The target is 8-oxo-dGTP diphosphatase from Candidatus Terrybacteria.

Target sequence: MLEIVPVIVAAIENREGKLLLMKRAPHKKWAPNVWNIVSGHIEENEEPHTAALREIEEETGLDVTLTQEYPIYDVDYEGKTWRTWAYRFQTAQDAPRLNDEHVAYQWVYADEIYSYEILPIVFEDLKQMGYIS

Starting minibinder sequence: DLNELINQLTDEEYQEVQRPIAPIMREIVRKLKAEGIEITMEIFEMMQAIRRKLMRKYAEEVLAERRGRKGGGQ

The two are predicted to dock like this:
């Protein structure tokens, strides 16, 4: 049995329906310069929705409104079982305030996602949320 | 190695590299969908390998042109 790691992923859309992608900083040990969505571990005794809002604040500083929750799913990847709570949010703001984990952002339509380098596990998250069919 | 090339690009140069890649990736997706092929994680990884080769090609071209502009004065 693989180690179970509880995580959230948060798809943030602007008013045009574009998804926020953020490029991981070049100094990151794992997957530098690869594009990601907001994600993070759920802390002990933390509700998943609370974890999502905390990660959004930490990574983007955006004010968001929850628009959709998805059924929990598991992904086996790189020797772990990633138990994932996925959420979709909307923001009225034009630009995130990125922390030092990311160096660039883009607002993209779903059909533009394939043009970016994205990790296989993030591709699965986007597929689960209906951005990739 | 590819990250070393990417790290040398300015934001504007990164966009110049991305510009020719985007329509190529869109066409690949269009062809796969026209054939009824589901884009699985495995197919996506293959597409990402293609994208990385394109990124290397165009990044090398941009960096070579930049060096030629600077080196052309010598």
């Amino acid at each position: 049995m693989l180690e179970i790691v509880p995580v959230i992923v948060a798809a943030i859309e602007n008013r045009e329906g574009k998804l926020l992608l953020m490029k991981r900083a070049p100094h990151k040990k794992w997957a530098p310069n690869v594009w990601n969505i907001v994600s993070g571990h759920i802390e002990e005794n933390e509700e998943p929705h609370t974890a999502a809002l905390r990660e959004i604040e930490e990574e983007t500083g955006l004010d968001v409104t929850l628009t959709q929750e998805y059924p929990i799913y598991d992904v086996d990847y790189e020797g772990k079982t990633w138990r994932t709570w996925a959420y979709r949010f909307q923001t009225a703001q034009d630009a995130p305030r990125l922390n030092d984990e990311h160096v660039a952002y883009q607002w993209v339509y779903a059909d533009e996602i394939y043009s970016y380098e994205i990790l296989p596990i993030v591709f699965e998250d986007l597929k689960q949320m209906g951005y990739i069919s | 190695d590819l990250n070393e090339l990417i790290n040398q690009l300015t934001d504007e140069e990164y966009q110049e590299v991305q510009r020719p890649i985007a329509p190529i990736m869109r066409e690949i997706v269009r062809k796969l969908k026209a054939e009824g092929i589901e884009i699985t994680m495995e197919i996506f990884e293959m597409m990402q390998a293609i994208r990385r080769k394109l990124m290397r090609k165009y990044a090398e071209e941009v960096l070579a042109e930049r060096r030629g502009r600077k080196g052309g004065g010598q």

All structures and outcomes here come from computation, not from laboratory measurement.

## Candidate 1

The starting design is the first template. Its A22 (helix 2) grazes target S115, T40 (in a loop) grazes target F123, and R66 (helix 3) has no lasting contact. What do the replacements A22T, T40D and R66H do?

Result: The candidate is predicted to bind better and becomes the template. The larger T22 rests against target S115, and binder R26 gains a salt bridge to target D111. D40 and H66 add no contacts, and no single replacement can take the credit.

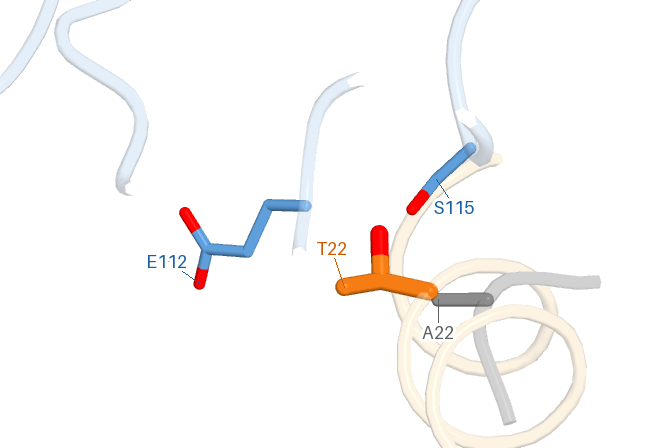
A22T beside target E112 and S115, with the old side chain gray, the new one orange and target residues blue. The close-ups each come from a single predicted structure, whose polar contacts are dashed; the text follows the consensus of the predictions, so the two can differ.

## Candidate 2

Binder M25 (helix 2) touches target S115, and I39 (loop) touches target Y114. Binder R51 (helix 3) lies along target S115, Y116 and E117, hydrogen-bonding to the S115 backbone. How do M25H, I39W and R51L fare?

Result: They are predicted to be very harmful. H25 shifts to target Y114, W39 stays against that ring, and L51 loses the hydrogen bond. Binder F44 leaves Y114, so crowding there may contribute.

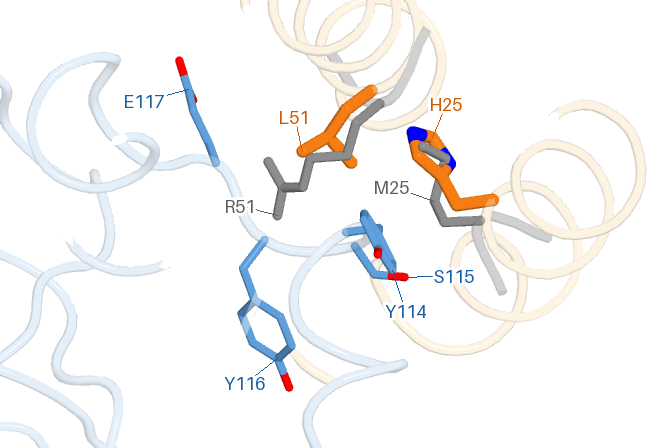
R51L and M25H with target Y114 through E117.

## Candidate 3

Binder N3 (helix 1) hydrogen-bonds to target N33, V29 (helix 2) touches target Y114, and R52 (helix 3) forms a salt bridge with target E117. What follows from N3R, V29R and R52L?

Result: This candidate is predicted to bind far worse. R29 still meets target Y114, but L52 leaves target E117, and binder positions 3 and 7 lose their bonds to N33. Losing several polar links at once may explain the drop.

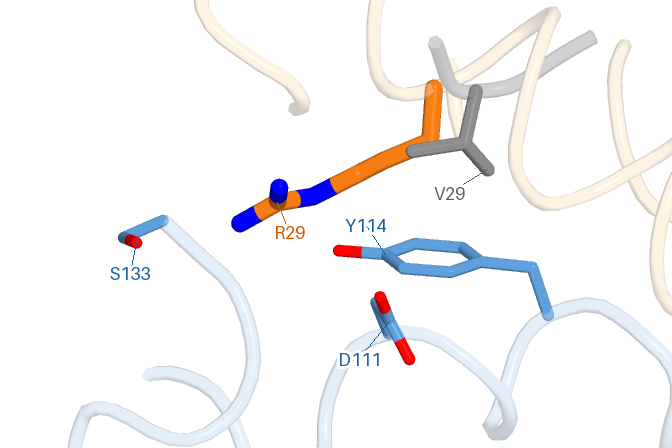
V29R with target D111, Y114 and S133.

## Candidate 4

Binder I6 (helix 1) touches target N33, R26 (helix 2) meets target D111 and E112, and F44 (helix 3) sits against target Y114, I118 and F123. What about I6L, R26Y and F44V?

Result: The set is predicted to be harmful. L6 keeps its contact, and Y26 trades a salt bridge for hydrogen bonds to the target backbone. V44 reaches target P120 and F123 but not I118, probably underfilling this hydrophobic patch.

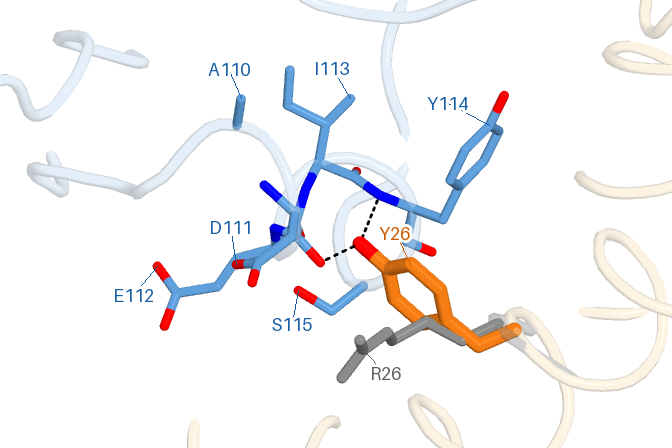
R26Y near target A110 through S115, with the old binder overlaid on the new pose.

## Candidate 5

In helix 3, binder M41 touches target P120 and F123, while R51 and R52 both reach target E117. How does the template respond to M41L, R51D and R52H?

Result: It is predicted to bind much worse. L41 keeps both contacts, H52 swaps the salt bridge for a hydrogen bond, and D51 retains only target S115. The acidic E117 plausibly repels the new aspartate.

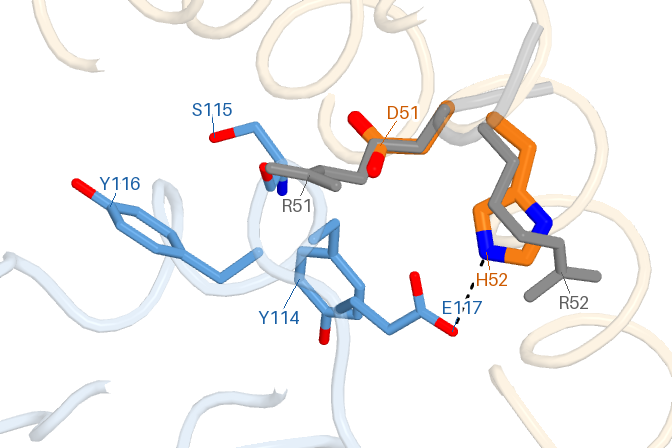
R51D and R52H with target Y114 through E117.

## Candidate 6

Binder M47 (helix 3) leans on target Y114, while P20 (helix 2) and Y58 (helix 3) have no stable target partner. Do P20K, M47L and Y58F matter?

Result: Together they are predicted to be helpful, and this candidate becomes the template. L47 still meets Y114, and the others stay off the target, so contacts do not explain the gain. Removing a proline may steady helix 2.

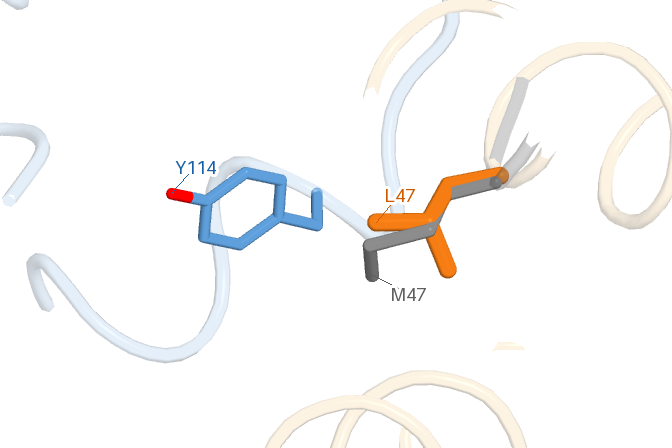
M47L beside target Y114.

## Candidate 7

Binder Y14 (helix 2) lies against target K23 and W35, hydrogen-bonding to the latter. M25 touches target S115, and D40 skims target F123 and K127. What happens with Y14R, M25K and D40Q?

Result: The candidate is predicted to bind far worse, and its placement on the target is too uncertain to read contacts. Putting positive charges in place of two packing side chains is a possible cause.

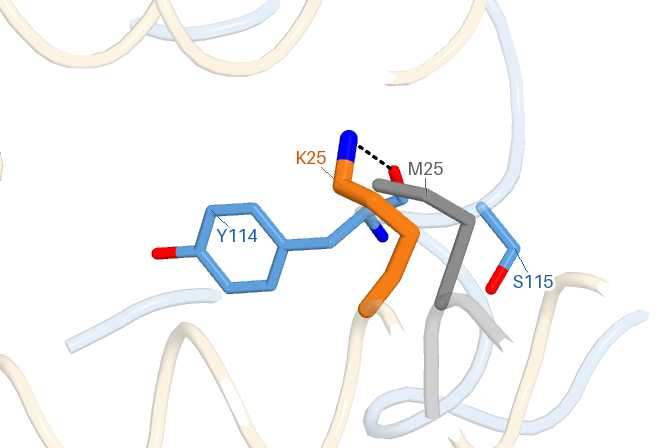
M25K with target Y114 and S115.

## Candidate 8

Binder T22 touches target S115 and bonds to it through the backbone, L47 meets target Y114, and H66 has no lasting contact. What if T22A, L47M and H66R restore the starting residues?

Result: The reversal is predicted to be harmless, with no clear gain, so the template stays. A22 only brushes S115, M47 keeps Y114, and binder R26 loses target D111. The earlier gains apparently do not depend on keeping T22, L47 and H66.

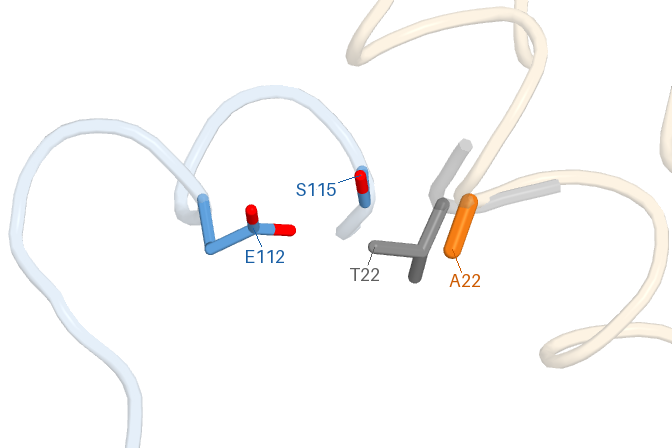
T22A with target E112 and S115.

## Candidate 9

Binder Y14 rests on target K23 and W35, M25 on target S115, and L47 on target Y114. Where do Y14R, M25L and L47H lead?

Result: They are predicted to be strongly harmful. L25 and H47 keep their partners, but R14 disengages, and binder N3, I6 and N7 all lose target N33. The tyrosine may anchor this end of the interface, whereas arginine could be repelled by K23.

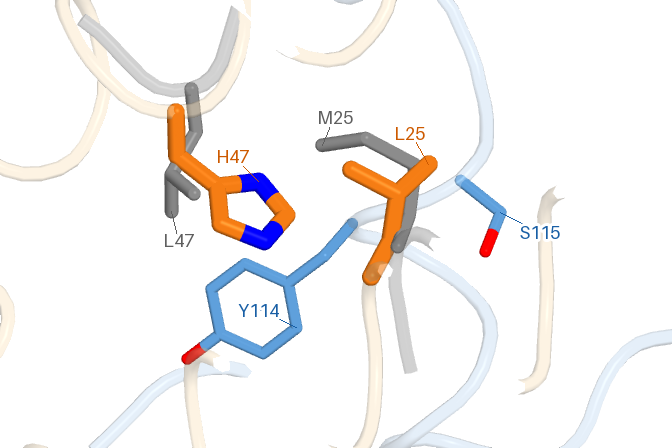
M25L and L47H with target Y114 and S115.

## Candidate 10

Binder N3 bonds to target N33 and Y14 to target W35, while F44 now covers target I118, L119, P120 and F123. What is the effect of N3S, Y14V and F44L?

Result: This combination is predicted to bind far worse. S3 and V14 make no stable contact, helix 1 again loses N33, and L44 meets only target Y114 and F123. Since valine is uncharged, losing the tyrosine itself may be what matters at position 14.

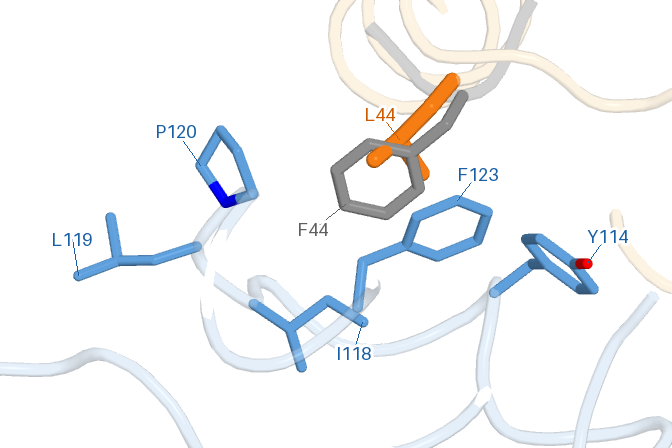
F44L among target Y114, I118, L119, P120 and F123.

## Candidate 11

Binder D11 (helix 2) grazes target V103, V29 touches target Y114, and F44 covers the target's hydrophobic patch. How do D11G, V29E and F44V compare with the template?

Result: The replacements are predicted to be harmful. G11 loses its faint contact, E29 stays on Y114, and V44 keeps only target F123. Valine again looks too small, though glycine could also loosen the helix.

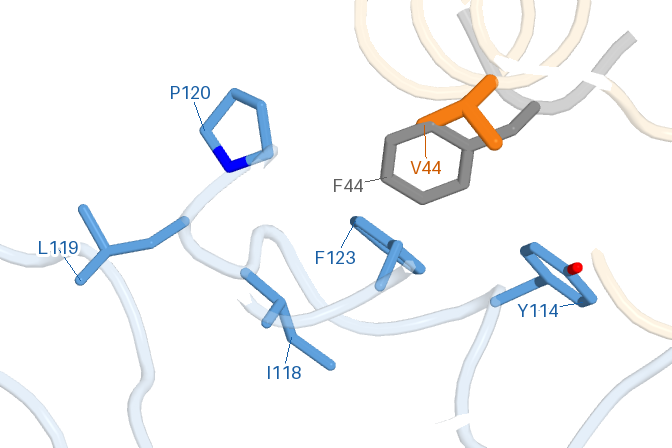
F44V among target Y114, I118, L119, P120 and F123.

## Candidate 12

Binder V29, I39 and L47 all press on target Y114. What comes of V29F, I39V and L47N?

Result: The candidate is predicted to bind worse. Of the three, only F29 remains on Y114. N47 loses contact, and V39 turns to target F123, with backbone bonds to target K127 and S133. These bonds seem not to offset the thinner nonpolar cover around the tyrosine.

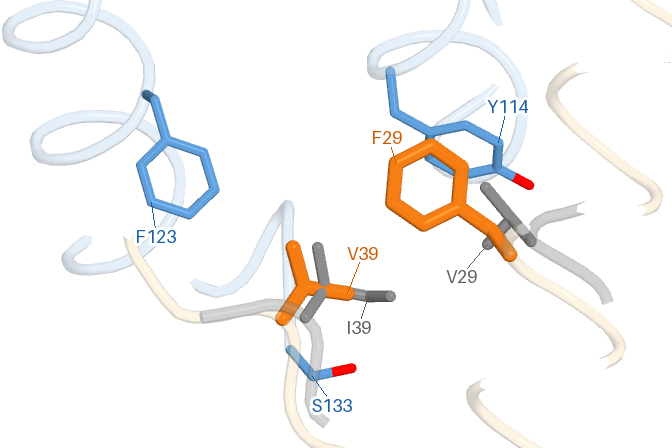
I39V and V29F with target Y114, F123 and S133.

## Candidate 13

Binder T22 and R51 both hydrogen-bond with target S115, and R52 pairs with target E117. What do T22V, R51L and R52V change?

Result: They are predicted to be harmless but no improvement, so the template is kept. V22 touches S115, L51 still lies along target S115 through E117, and V52 hardly reaches E117. Packing may suffice at position 51. Candidates 2 and 3 may therefore have suffered mainly from replacements outside positions 51 and 52.

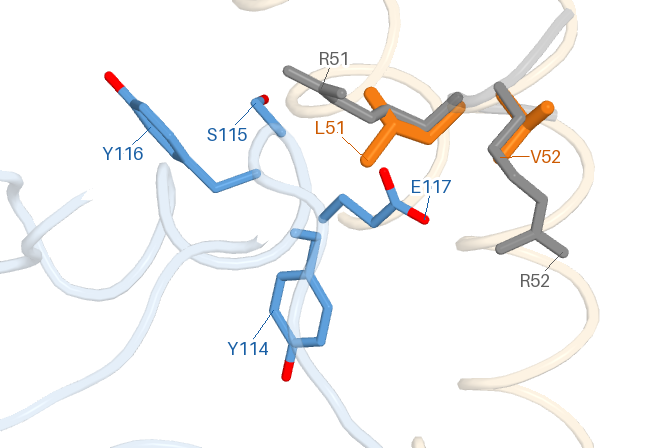
R51L and R52V with target Y114 through E117.

## Candidate 14

Binder D11 skims target V103, R26 forms salt bridges with target D111 and E112, and L47 meets target Y114. How do D11S, R26M and L47V turn out?

Result: Predicted binding is about the same, and the template stands. S11 has no stable partner, M26 rests on E112, and V47 just brushes Y114. The salt bridges appear dispensable, perhaps because water competes for such charges.

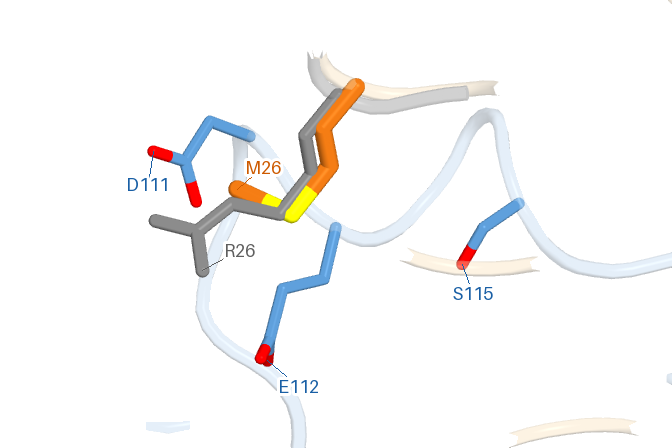
R26M with target D111, E112 and S115.

## Candidate 15

Binder Q18 (helix 2) bonds to the target S115 backbone and touches target Y116. R26 pairs with target D111 and E112, and F44 fills the patch around target I118. What about Q18V, R26V and F44H?

Result: The candidate is predicted to bind about as well, leaving the template unchanged. V18 keeps Y116, and V26 keeps E112. H44 lies against target Y114, I118 and F123, hydrogen-bonding to Y114 and the I118 backbone. A flat ring with polar atoms can apparently stand in for phenylalanine.

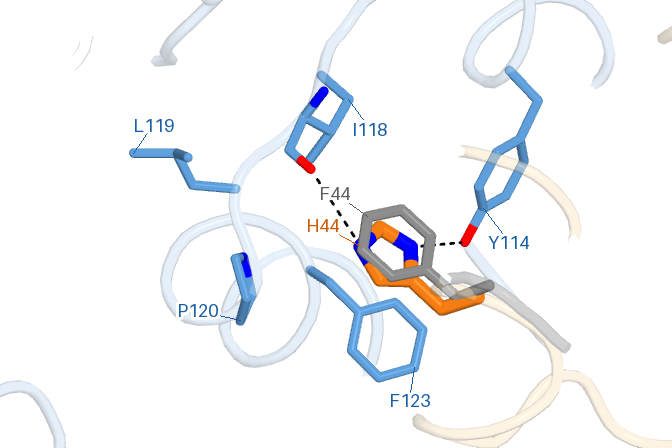
F44H among target Y114, I118, L119, P120 and F123.

## Candidate 16

Binder Q15 (helix 2) has no lasting contact, D40 skims target F123 and K127, and Q48 (helix 3) bonds to the backbone of target Y116 and I118. What do Q15H, D40S and Q48N bring?

Result: They are predicted to be very harmful. H15 and S40 only graze the target. N48 touches target E117 and keeps the I118 bond but loses the one to Y116. Asparagine, one carbon shorter, probably cannot span both backbone sites.

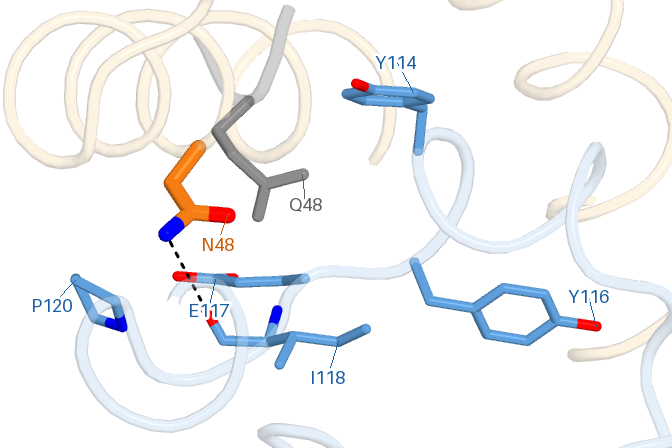
Q48N with target Y116, E117 and I118.

## Candidate 17

In helix 2, binder Y14 meets target K23 and W35, M25 touches target S115, and K33 brushes target S133. How do Y14H, M25K and K33N fare?

Result: The candidate is predicted to bind much worse, and no reliable bound arrangement emerges. As in candidate 7, the loss of Y14 comes with a lysine at position 25, and either could contribute.

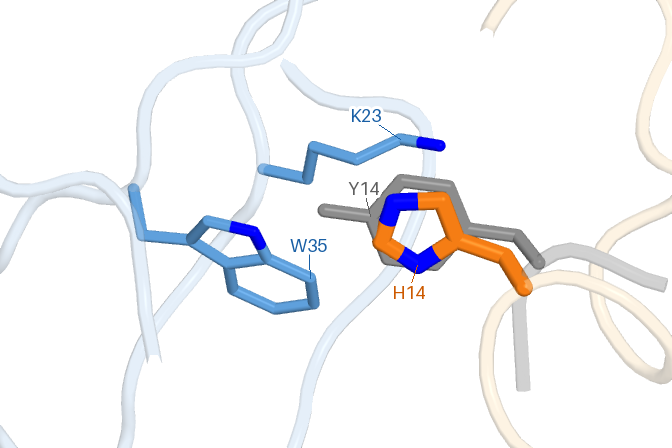
Y14H beside target K23 and W35.

## The overall best and its lessons

Candidate 6 is the best design and is predicted to bind far better than the start. It carries A22T, T40D and R66H, together with P20K, M47L and Y58F.

Final sequence: DLNELINQLTDEEYQEVQRKITPIMREIVRKLKAEGIEIDMEIFEMLQAIRRKLMRKFAEEVLAEHRGRKGGGQ

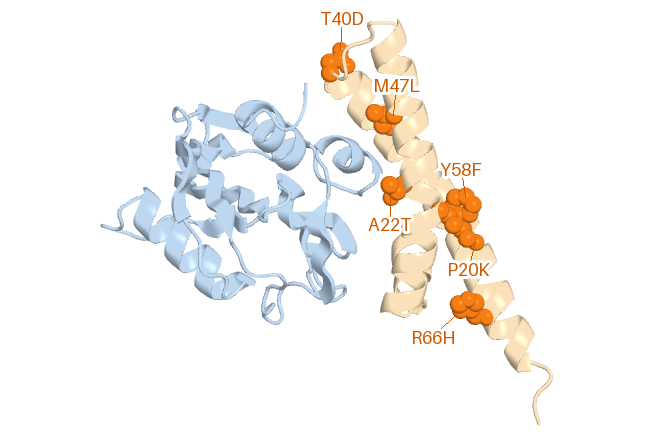
The final complex, with the target pale blue, the binder pale orange and side chains that differ from the start as orange spheres.

Because replacements come in groups, lessons about single positions are inferences. The predictions favor a binder with tyrosine at 14 against target K23 and W35, and with N3, I6 and N7 gathered on target N33. They favor glutamine at 48 to span the backbone of target Y116 and I118, and a ring at 44, phenylalanine or histidine, over target I118 and F123. Nonpolar side chains at binder positions 29, 39 and 47 suit target Y114, and methionine at 25 is the safest choice beside target S115.

The salt bridges from binder positions 26 and 52 look optional, and position 51 can accept leucine that preserves its packing. The predictions argue against replacing Y14, shortening Q48, or placing valine at 44, lysine at 25 or aspartate at 51.